Engineer: What is the target, and where does the binder meet it?

Analyst: It is a GntR family regulatory protein from Micromonospora, possibly just one domain of it. The binder, a nanobody, is modelled against a mostly helical site that also takes in loops and a little strand. Every structure and binding outcome here is computed, and none is measured.

Engineer: The target sequence is: MPRVSDRQRIAQDIRDKISSGEYAPGDKLPSLREMIAQYGVSAEPVRSALLILQAEGLIEGHQGKGTYVTPRPEHR

The starting nanobody is: QVQLQESGGGLVQPGGSLRLSCAASGFGFSDYLMSWVRQAPGEGREWVSVLSPNGGWIYYVDSVKGRFTIARDNVKNTLYLLMDSLKSDDTAVYYCAKTGRKGRERPKIYWGQGTQVTVSS

Predicted starting complex, target first:
Amino acid sequence: MPRVSDRQRIAQDIRDKISSGEYAPGDKLPSLREMIAQYGVSAEPVRSALLILQAEGLIEGHQGKGTYVTPRPEHR
Amino acid sequence: QVQLQESGGGLVQPGGSLRLSCAASGFGFSDYLMSWVRQAPGEGREWVSVLSPNGGWIYYVDSVKGRFTIARDNVKNTLYLLMDSLKSDDTAVYYCAKTGRKGRERPKIYWGQGTQVTVSS
């Protein structure tokens, strides 16, 4: 059975939290450092997970302010 | 207006290679992350790879990592997907995608028309 990579596991965890409403539209996500600590991984898998979530339109970065759940996405 | 035009698809045998291209216009290409997304018949869309604006950060879905390479040329406003060691499971329409707002619009994803990749013995 193939193992799920850290980047995909982290991305899926965040998707699930957005889908359930634990992370609501407009909410600020934990910082990169907080996620590294939370998931017990290095920075690369977290950054990769955030990249795919941004591409999917689920989150957006605000330079100098953090990463937020997209307020009202048009498409996913 | 955002325009994305994919090319380079075709019919190949398992183990073969293809290079997909996506010509982009109507937006500041170098400011946006860009993606390759594929859809097999009867399936949902699967995000294959994502590349940050400066090319410094990359995502690959597990099933293609080590076989596919995403690249961009910010001078020619072109996104690439180099596909090696192709398998029948890679058969799909491949779309170039741009995520992000244009001006004050709501967040959205812009899609090209797609290019067919078929891997068959």

Numbering runs sequentially along each chain. For the first round, does L33G make the nanobody a weaker binder?

Analyst: Yes, it is predicted to be far weaker. L33, in CDR1, rests against target Q54 and A55, and with glycine no reliable pose emerges. Removing the side chain probably leaves a gap over that helix. The starting design remains the current lead.

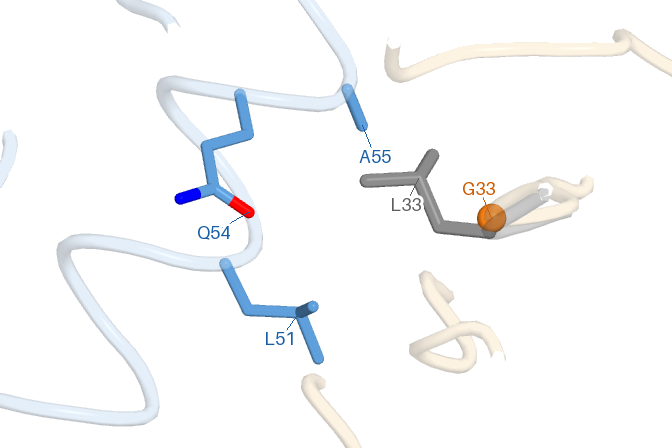
L33G laid onto the earlier pose, with the old side chain gray, the new residue orange and target L51, Q54 and A55 blue. Dashes in these pictures mark polar contacts in a single prediction; a bond that most other predictions lack is treated as absent in the text.

Engineer: How does R101Y compare with the current lead?

Analyst: It is predicted to underperform. R101, in CDR3, forms a salt bridge with target E60, while the tyrosine variant has no dependable placement. Losing the positive charge opposite that acid is a plausible cause.

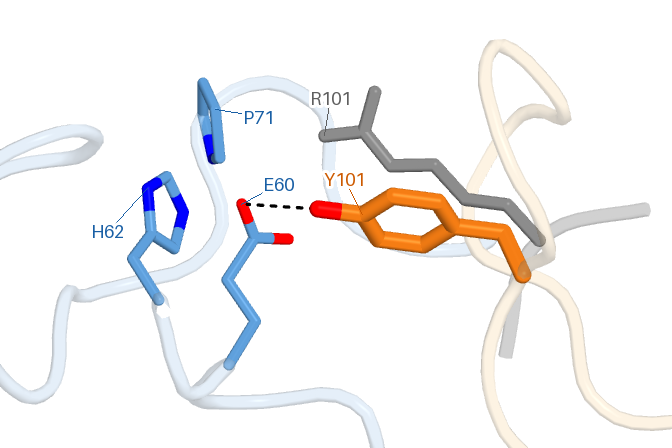
R101Y with target E60, H62 and P71.

Engineer: Does I109H leave the target bound more firmly?

Analyst: No, less firmly, by prediction. Both residues lie against target E56, but the neighbouring binder K108 loses its contact with target E74. That loss, or a poorer fit of the more polar ring in CDR3, may be responsible.

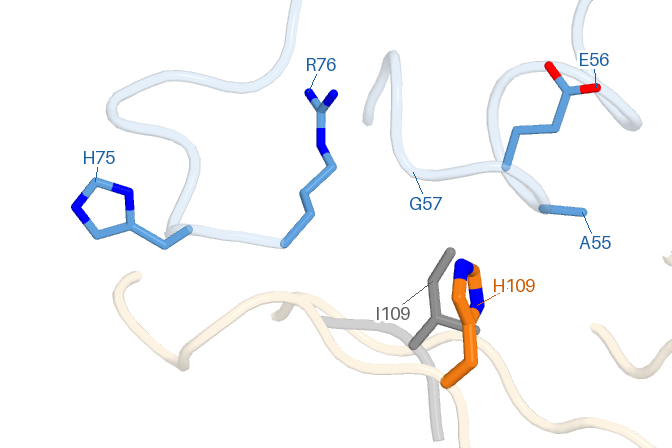
I109H with target A55, E56 and G57.

Engineer: Consider P107G. Does it raise, lower or preserve binding?

Analyst: It roughly preserves predicted binding. In CDR3, P107 sits against target T70 and shares a backbone hydrogen bond with target E74, whereas glycine only grazes target G57 and T70. Binder R106 takes over from R101 in the salt bridge to target E60 and meets target P71, while binder K108 leaves target E74. Gains and losses may cancel, and the replacement is not kept.

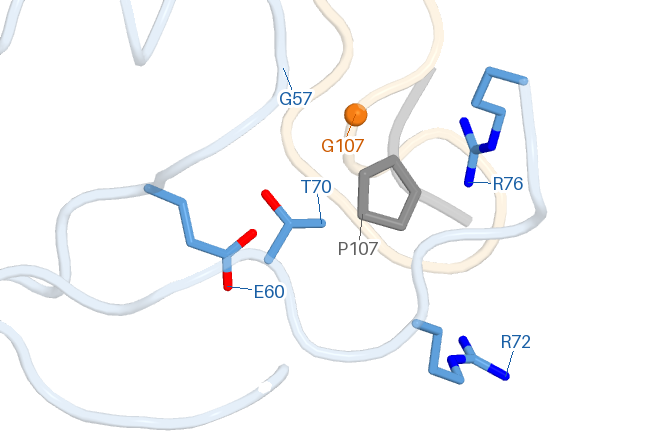
P107G with target G57, E60 and T70.

Engineer: Could Y59G boost binding?

Analyst: No, it is expected to reduce binding sharply. Y59, in CDR2, lies against target R7 and I52, and without it the complex cannot be placed with confidence. The ring probably supplies a broad packing surface that glycine lacks.

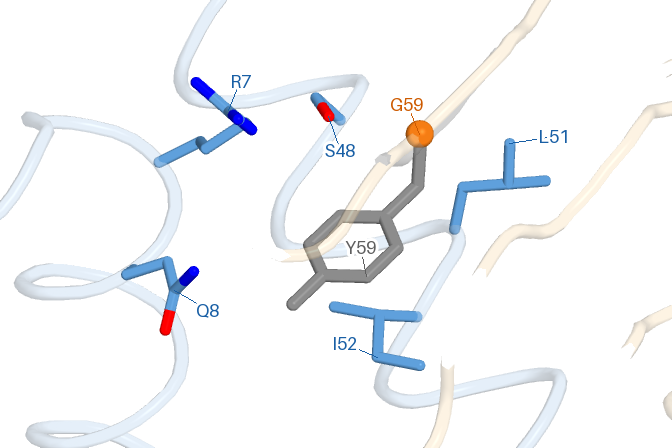
Y59G laid onto the earlier pose, with target R7, Q8 and I52.

Engineer: Does W57E weaken the binder?

Analyst: No, the prediction is about equivalent. W57, in CDR2, contacts target E44 and R47, whereas glutamate meets target L51 in a shifted pose. Binder Y59 gains packing with target S48, and binder G100 and R101 gain hydrogen bonds to target A55 and T70. In exchange, binder V50 leaves target I52, and binder I58 and Y60 lose backbone hydrogen bonds to target S48 and R7. It looks like an even trade, and the current lead stands.

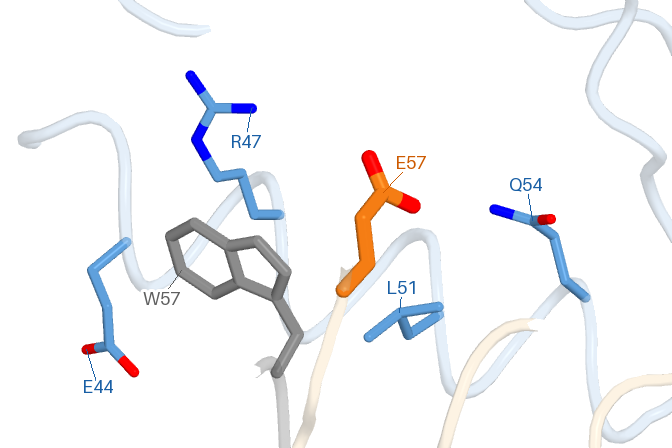
W57E with target E44, R47 and L51.

Engineer: Evaluate V50E against the current lead.

Analyst: It is predicted to fall far short. V50, in CDR2, nestles among target L51, I52 and A55, and the glutamate variant finds no convincing pose. Burying a charge against that nonpolar patch is probably costly.

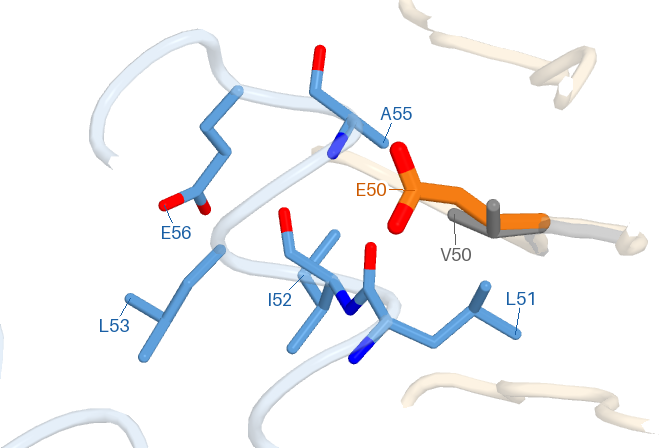
V50E laid onto the earlier pose, with target L51, I52 and A55.

Engineer: Does V50W hold the target more firmly?

Analyst: No, far less firmly in the model, again without a reliable pose. Tryptophan is hydrophobic but probably too large for valine's place among target L51, I52 and A55. Together, these rounds suggest that both size and polarity matter here.

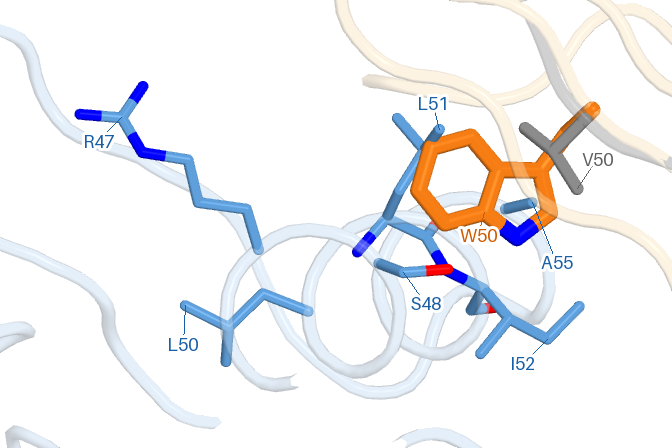
V50W laid onto the earlier pose, with target S48, L51, I52 and A55.

Engineer: Does I58T raise, lower or preserve binding?

Analyst: It raises predicted binding, and this variant becomes the current lead. The CDR2 residue keeps its backbone hydrogen bond to target S48, while binder D62 gains a backbone hydrogen bond with target Q8. Threonine retains isoleucine's branching in a smaller, more polar form, which may suit a position that engages through its backbone. The local contact alone does not explain the gain.

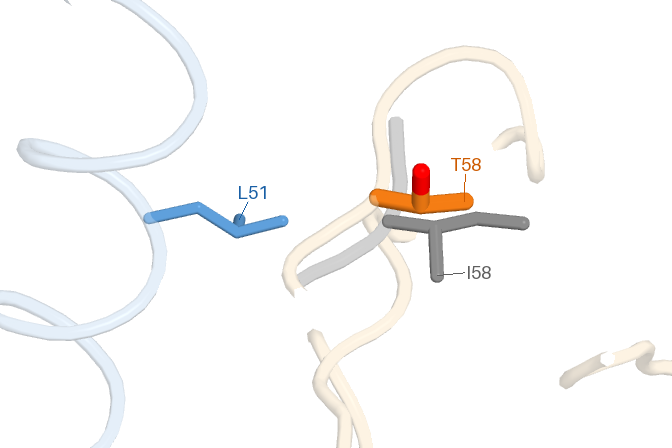
I58T with target L51.

Engineer: Could Y59F improve on that?

Analyst: No, computed binding drops. Phenylalanine keeps the contacts with target R7 and I52 and adds target Q8, but binder L33 loses a contact that it makes with target L51 in the current lead. Tyrosine's hydroxyl seems useful, although no hydrogen bond from it appears to explain why.

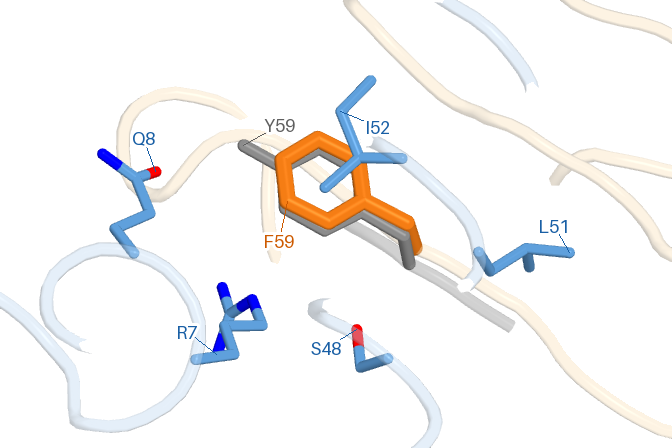
Y59F with target R7, Q8 and I52.

Engineer: Is the binder weaker with L33W?

Analyst: Yes, much weaker, by prediction. Leucine fits against target L51, Q54 and A55 in the current lead, while tryptophan leaves the pose uncertain. Its bulky rings probably crowd the helix.

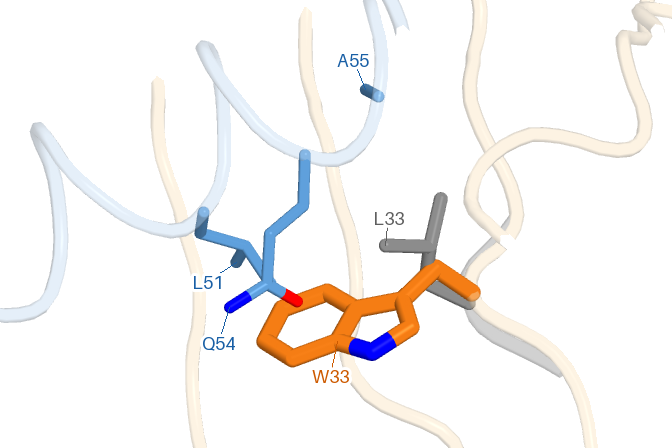
L33W laid onto the earlier pose, with target L51, Q54 and A55.

Engineer: How does Y59K fare against the current lead?

Analyst: It is expected to do far worse. Tyrosine's packing with target R7 and I52 gives way to no trustworthy arrangement. Lysine lacks the flat ring and would bring a positive charge near target R7, and either could hurt.

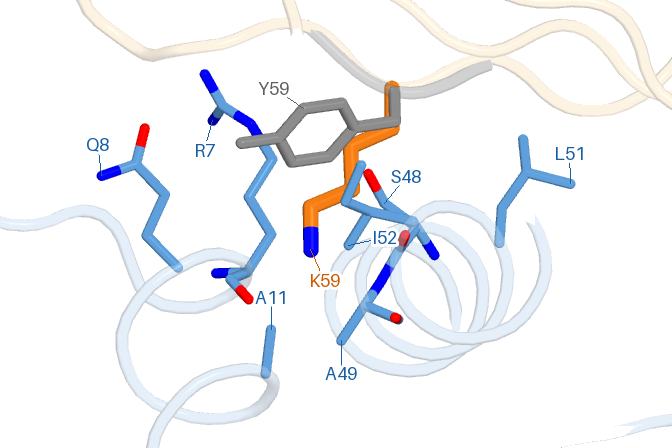
Y59K laid onto the earlier pose, with target R7, Q8 and I52.

Engineer: With T58 in the binder, does W57E leave the target bound more firmly?

Analyst: Yes, more firmly in the prediction, and it joins I58T in the current lead. Tryptophan here leans on target R47, while glutamate only brushes target R47 and L51. Binder L33 loses target L51, and binder D62 loses its backbone bond with target Q8, so the contacts do not account for the gain. An acid near target R47 may help electrostatically. The same replacement is neutral alongside binder I58, which suggests that its effect depends on its neighbour.

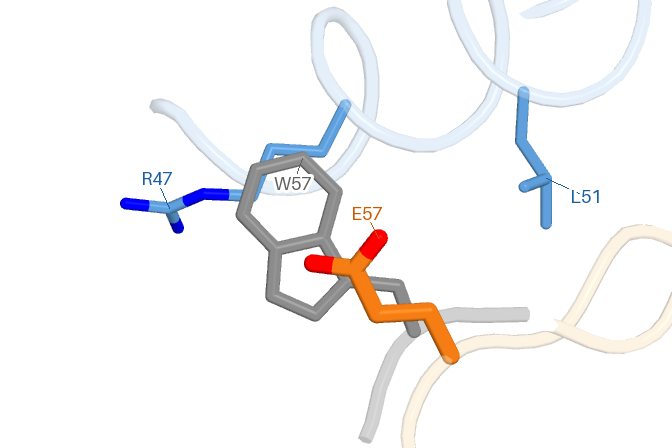
W57E with target R47 and L51.

Engineer: Consider S35A. Does binding rise, fall or hold?

Analyst: It holds about level in the model. S35, in CDR1, skims target A55, and alanine makes no consistent contact. Binder L33 regains target L51 as binder I109 loses target E56. The hydroxyl seems dispensable, but the current lead keeps serine.

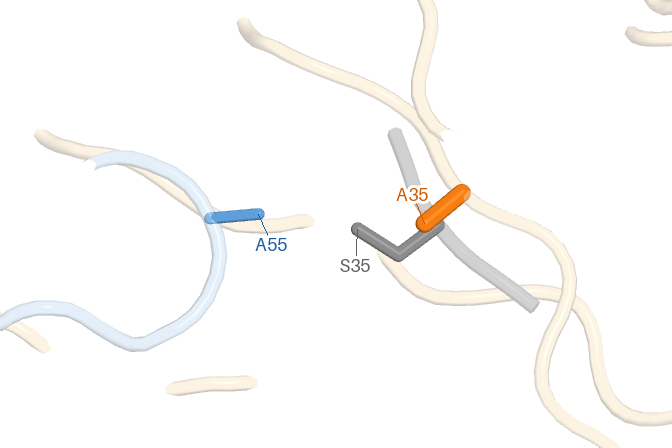
S35A with target A55.

Engineer: Could N54S strengthen binding?

Analyst: No, predicted binding stays about level. Neither residue at this CDR2 position touches the target steadily, which probably explains the tolerance. Binder R106 gains a salt bridge with target E74 without evident benefit, and the replacement is left out.

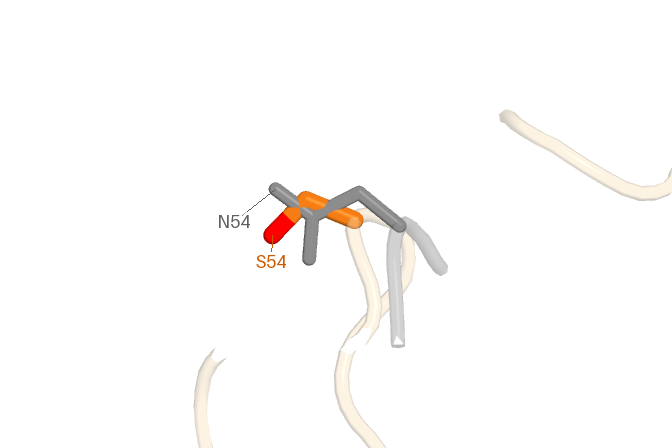
N54S, with no target residue close enough to be drawn.

Engineer: Does E57F make a weaker binder?

Analyst: Yes, it is predicted to be far weaker. Phenylalanine settles against target R47, where glutamate only brushes target R47 and L51, so closer packing need not be better. Losing the acid may matter, as glutamate also beats tryptophan alongside binder T58, but the contacts leave the size of the drop unexplained.

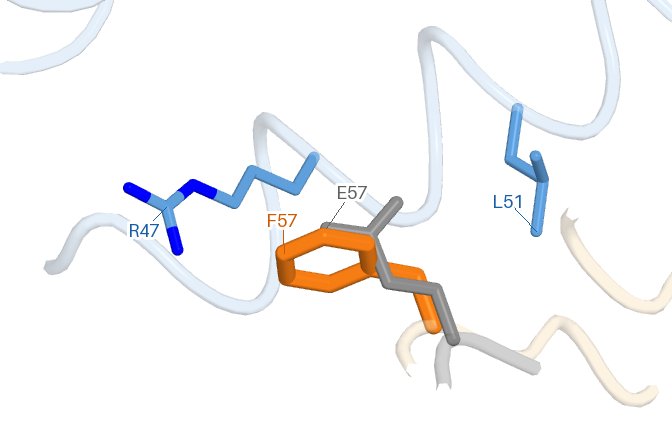
E57F with target R47 and L51.

Engineer: Evaluate P107G now that the current lead carries E57 and T58.

Analyst: It is predicted to outperform the current lead and is carried forward. Proline's packing against target T70 becomes a light touch on target G57 and T70. Binder R106 comes against target E60 as binder R101 loses its salt bridge there, and binder D62 gains hydrogen bonding with target Q8, including through the backbone. Glycine's flexibility may let CDR3 settle differently, though that brings no advantage in the starting design.

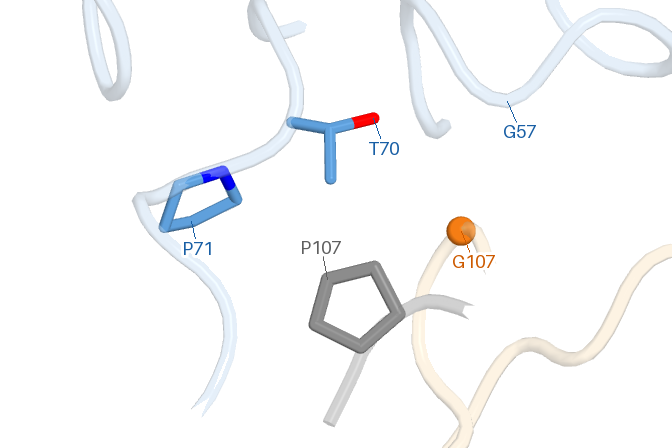
P107G with target G57, T70 and P71.

Engineer: Does L33Y give a firmer hold?

Analyst: No, the computed hold is far looser. Leucine's contacts with target Q54 and A55 give way to an unresolved pose. With glycine, tryptophan and tyrosine all faring badly, this spot seems to need a medium-sized aliphatic side chain.

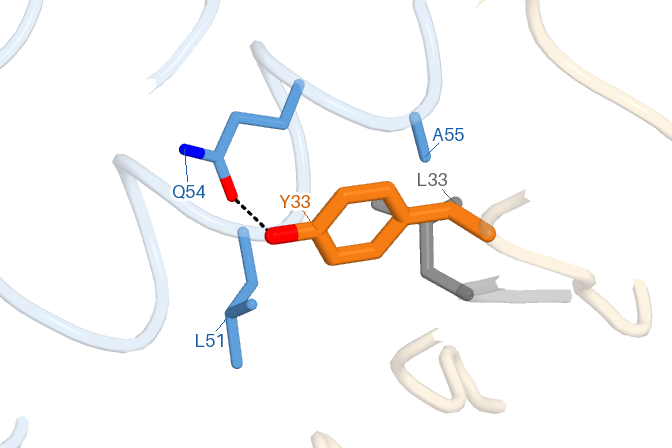
L33Y with target L51, Q54 and A55.

Engineer: Does R104G raise, lower or preserve binding?

Analyst: It is expected to roughly preserve it. Neither arginine nor glycine at this CDR3 position has a lasting target contact, so the charge probably contributes little. The current lead is unchanged.

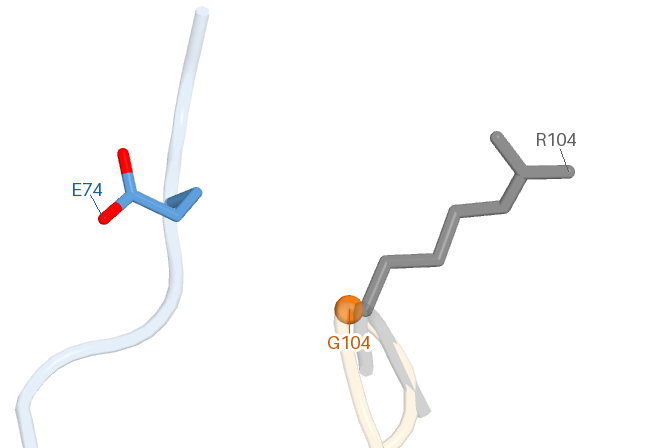
R104G with target E74.

Engineer: Which design ranks best overall?

Analyst: The one carrying W57E, I58T and P107G. It is predicted to bind far better than the start, with a confidently modelled interface. Its sequence is: QVQLQESGGGLVQPGGSLRLSCAASGFGFSDYLMSWVRQAPGEGREWVSVLSPNGGETYYVDSVKGRFTIARDNVKNTLYLLMDSLKSDDTAVYYCAKTGRKGRERGKIYWGQGTQVTVSS

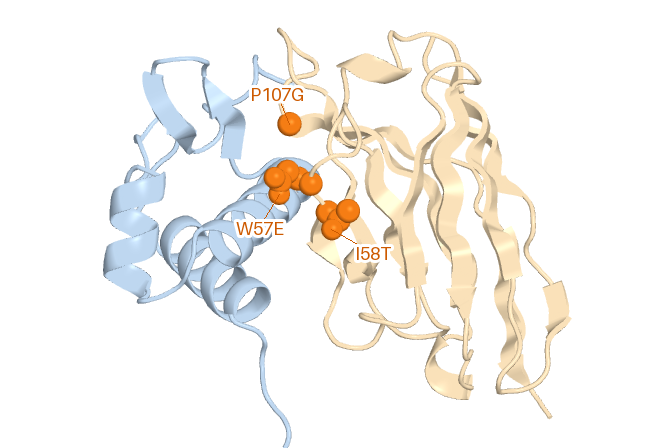
The whole final complex, with the target pale blue, the binder pale orange and the side chains that differ from the start as orange spheres.

Engineer: What does this target want from a binder?

Analyst: The predictions favor a closely fitted nonpolar surface over the target helix bearing L51, I52 and A55, supplied by binder L33, W47, V50 and Y59. That means medium-sized leucine at 33, small valine at 50 and tyrosine at 59, where even phenylalanine falls short.

Around that core, binder T58 and Y60 make backbone hydrogen bonds to target S48 and R7. Binder D62 pairs with target R7 and bonds to target S5 and Q8, binder T99 bonds to target A55, and binder I109 rests on target E56. Binder W47, Y60, D62 and T99 are never varied, so their roles are inferred from contacts alone. The predictions also favor a CDR3 arginine facing target E60, which is R106 in the best design, and threonine at binder position 58. Glutamate at 57 and glycine at 107 help only with the preceding replacements in place.

On the binder, they argue against glycine or large rings at 33, an acid or great bulk at 50, loss of the ring at 59, phenylalanine at 57 and histidine at 109.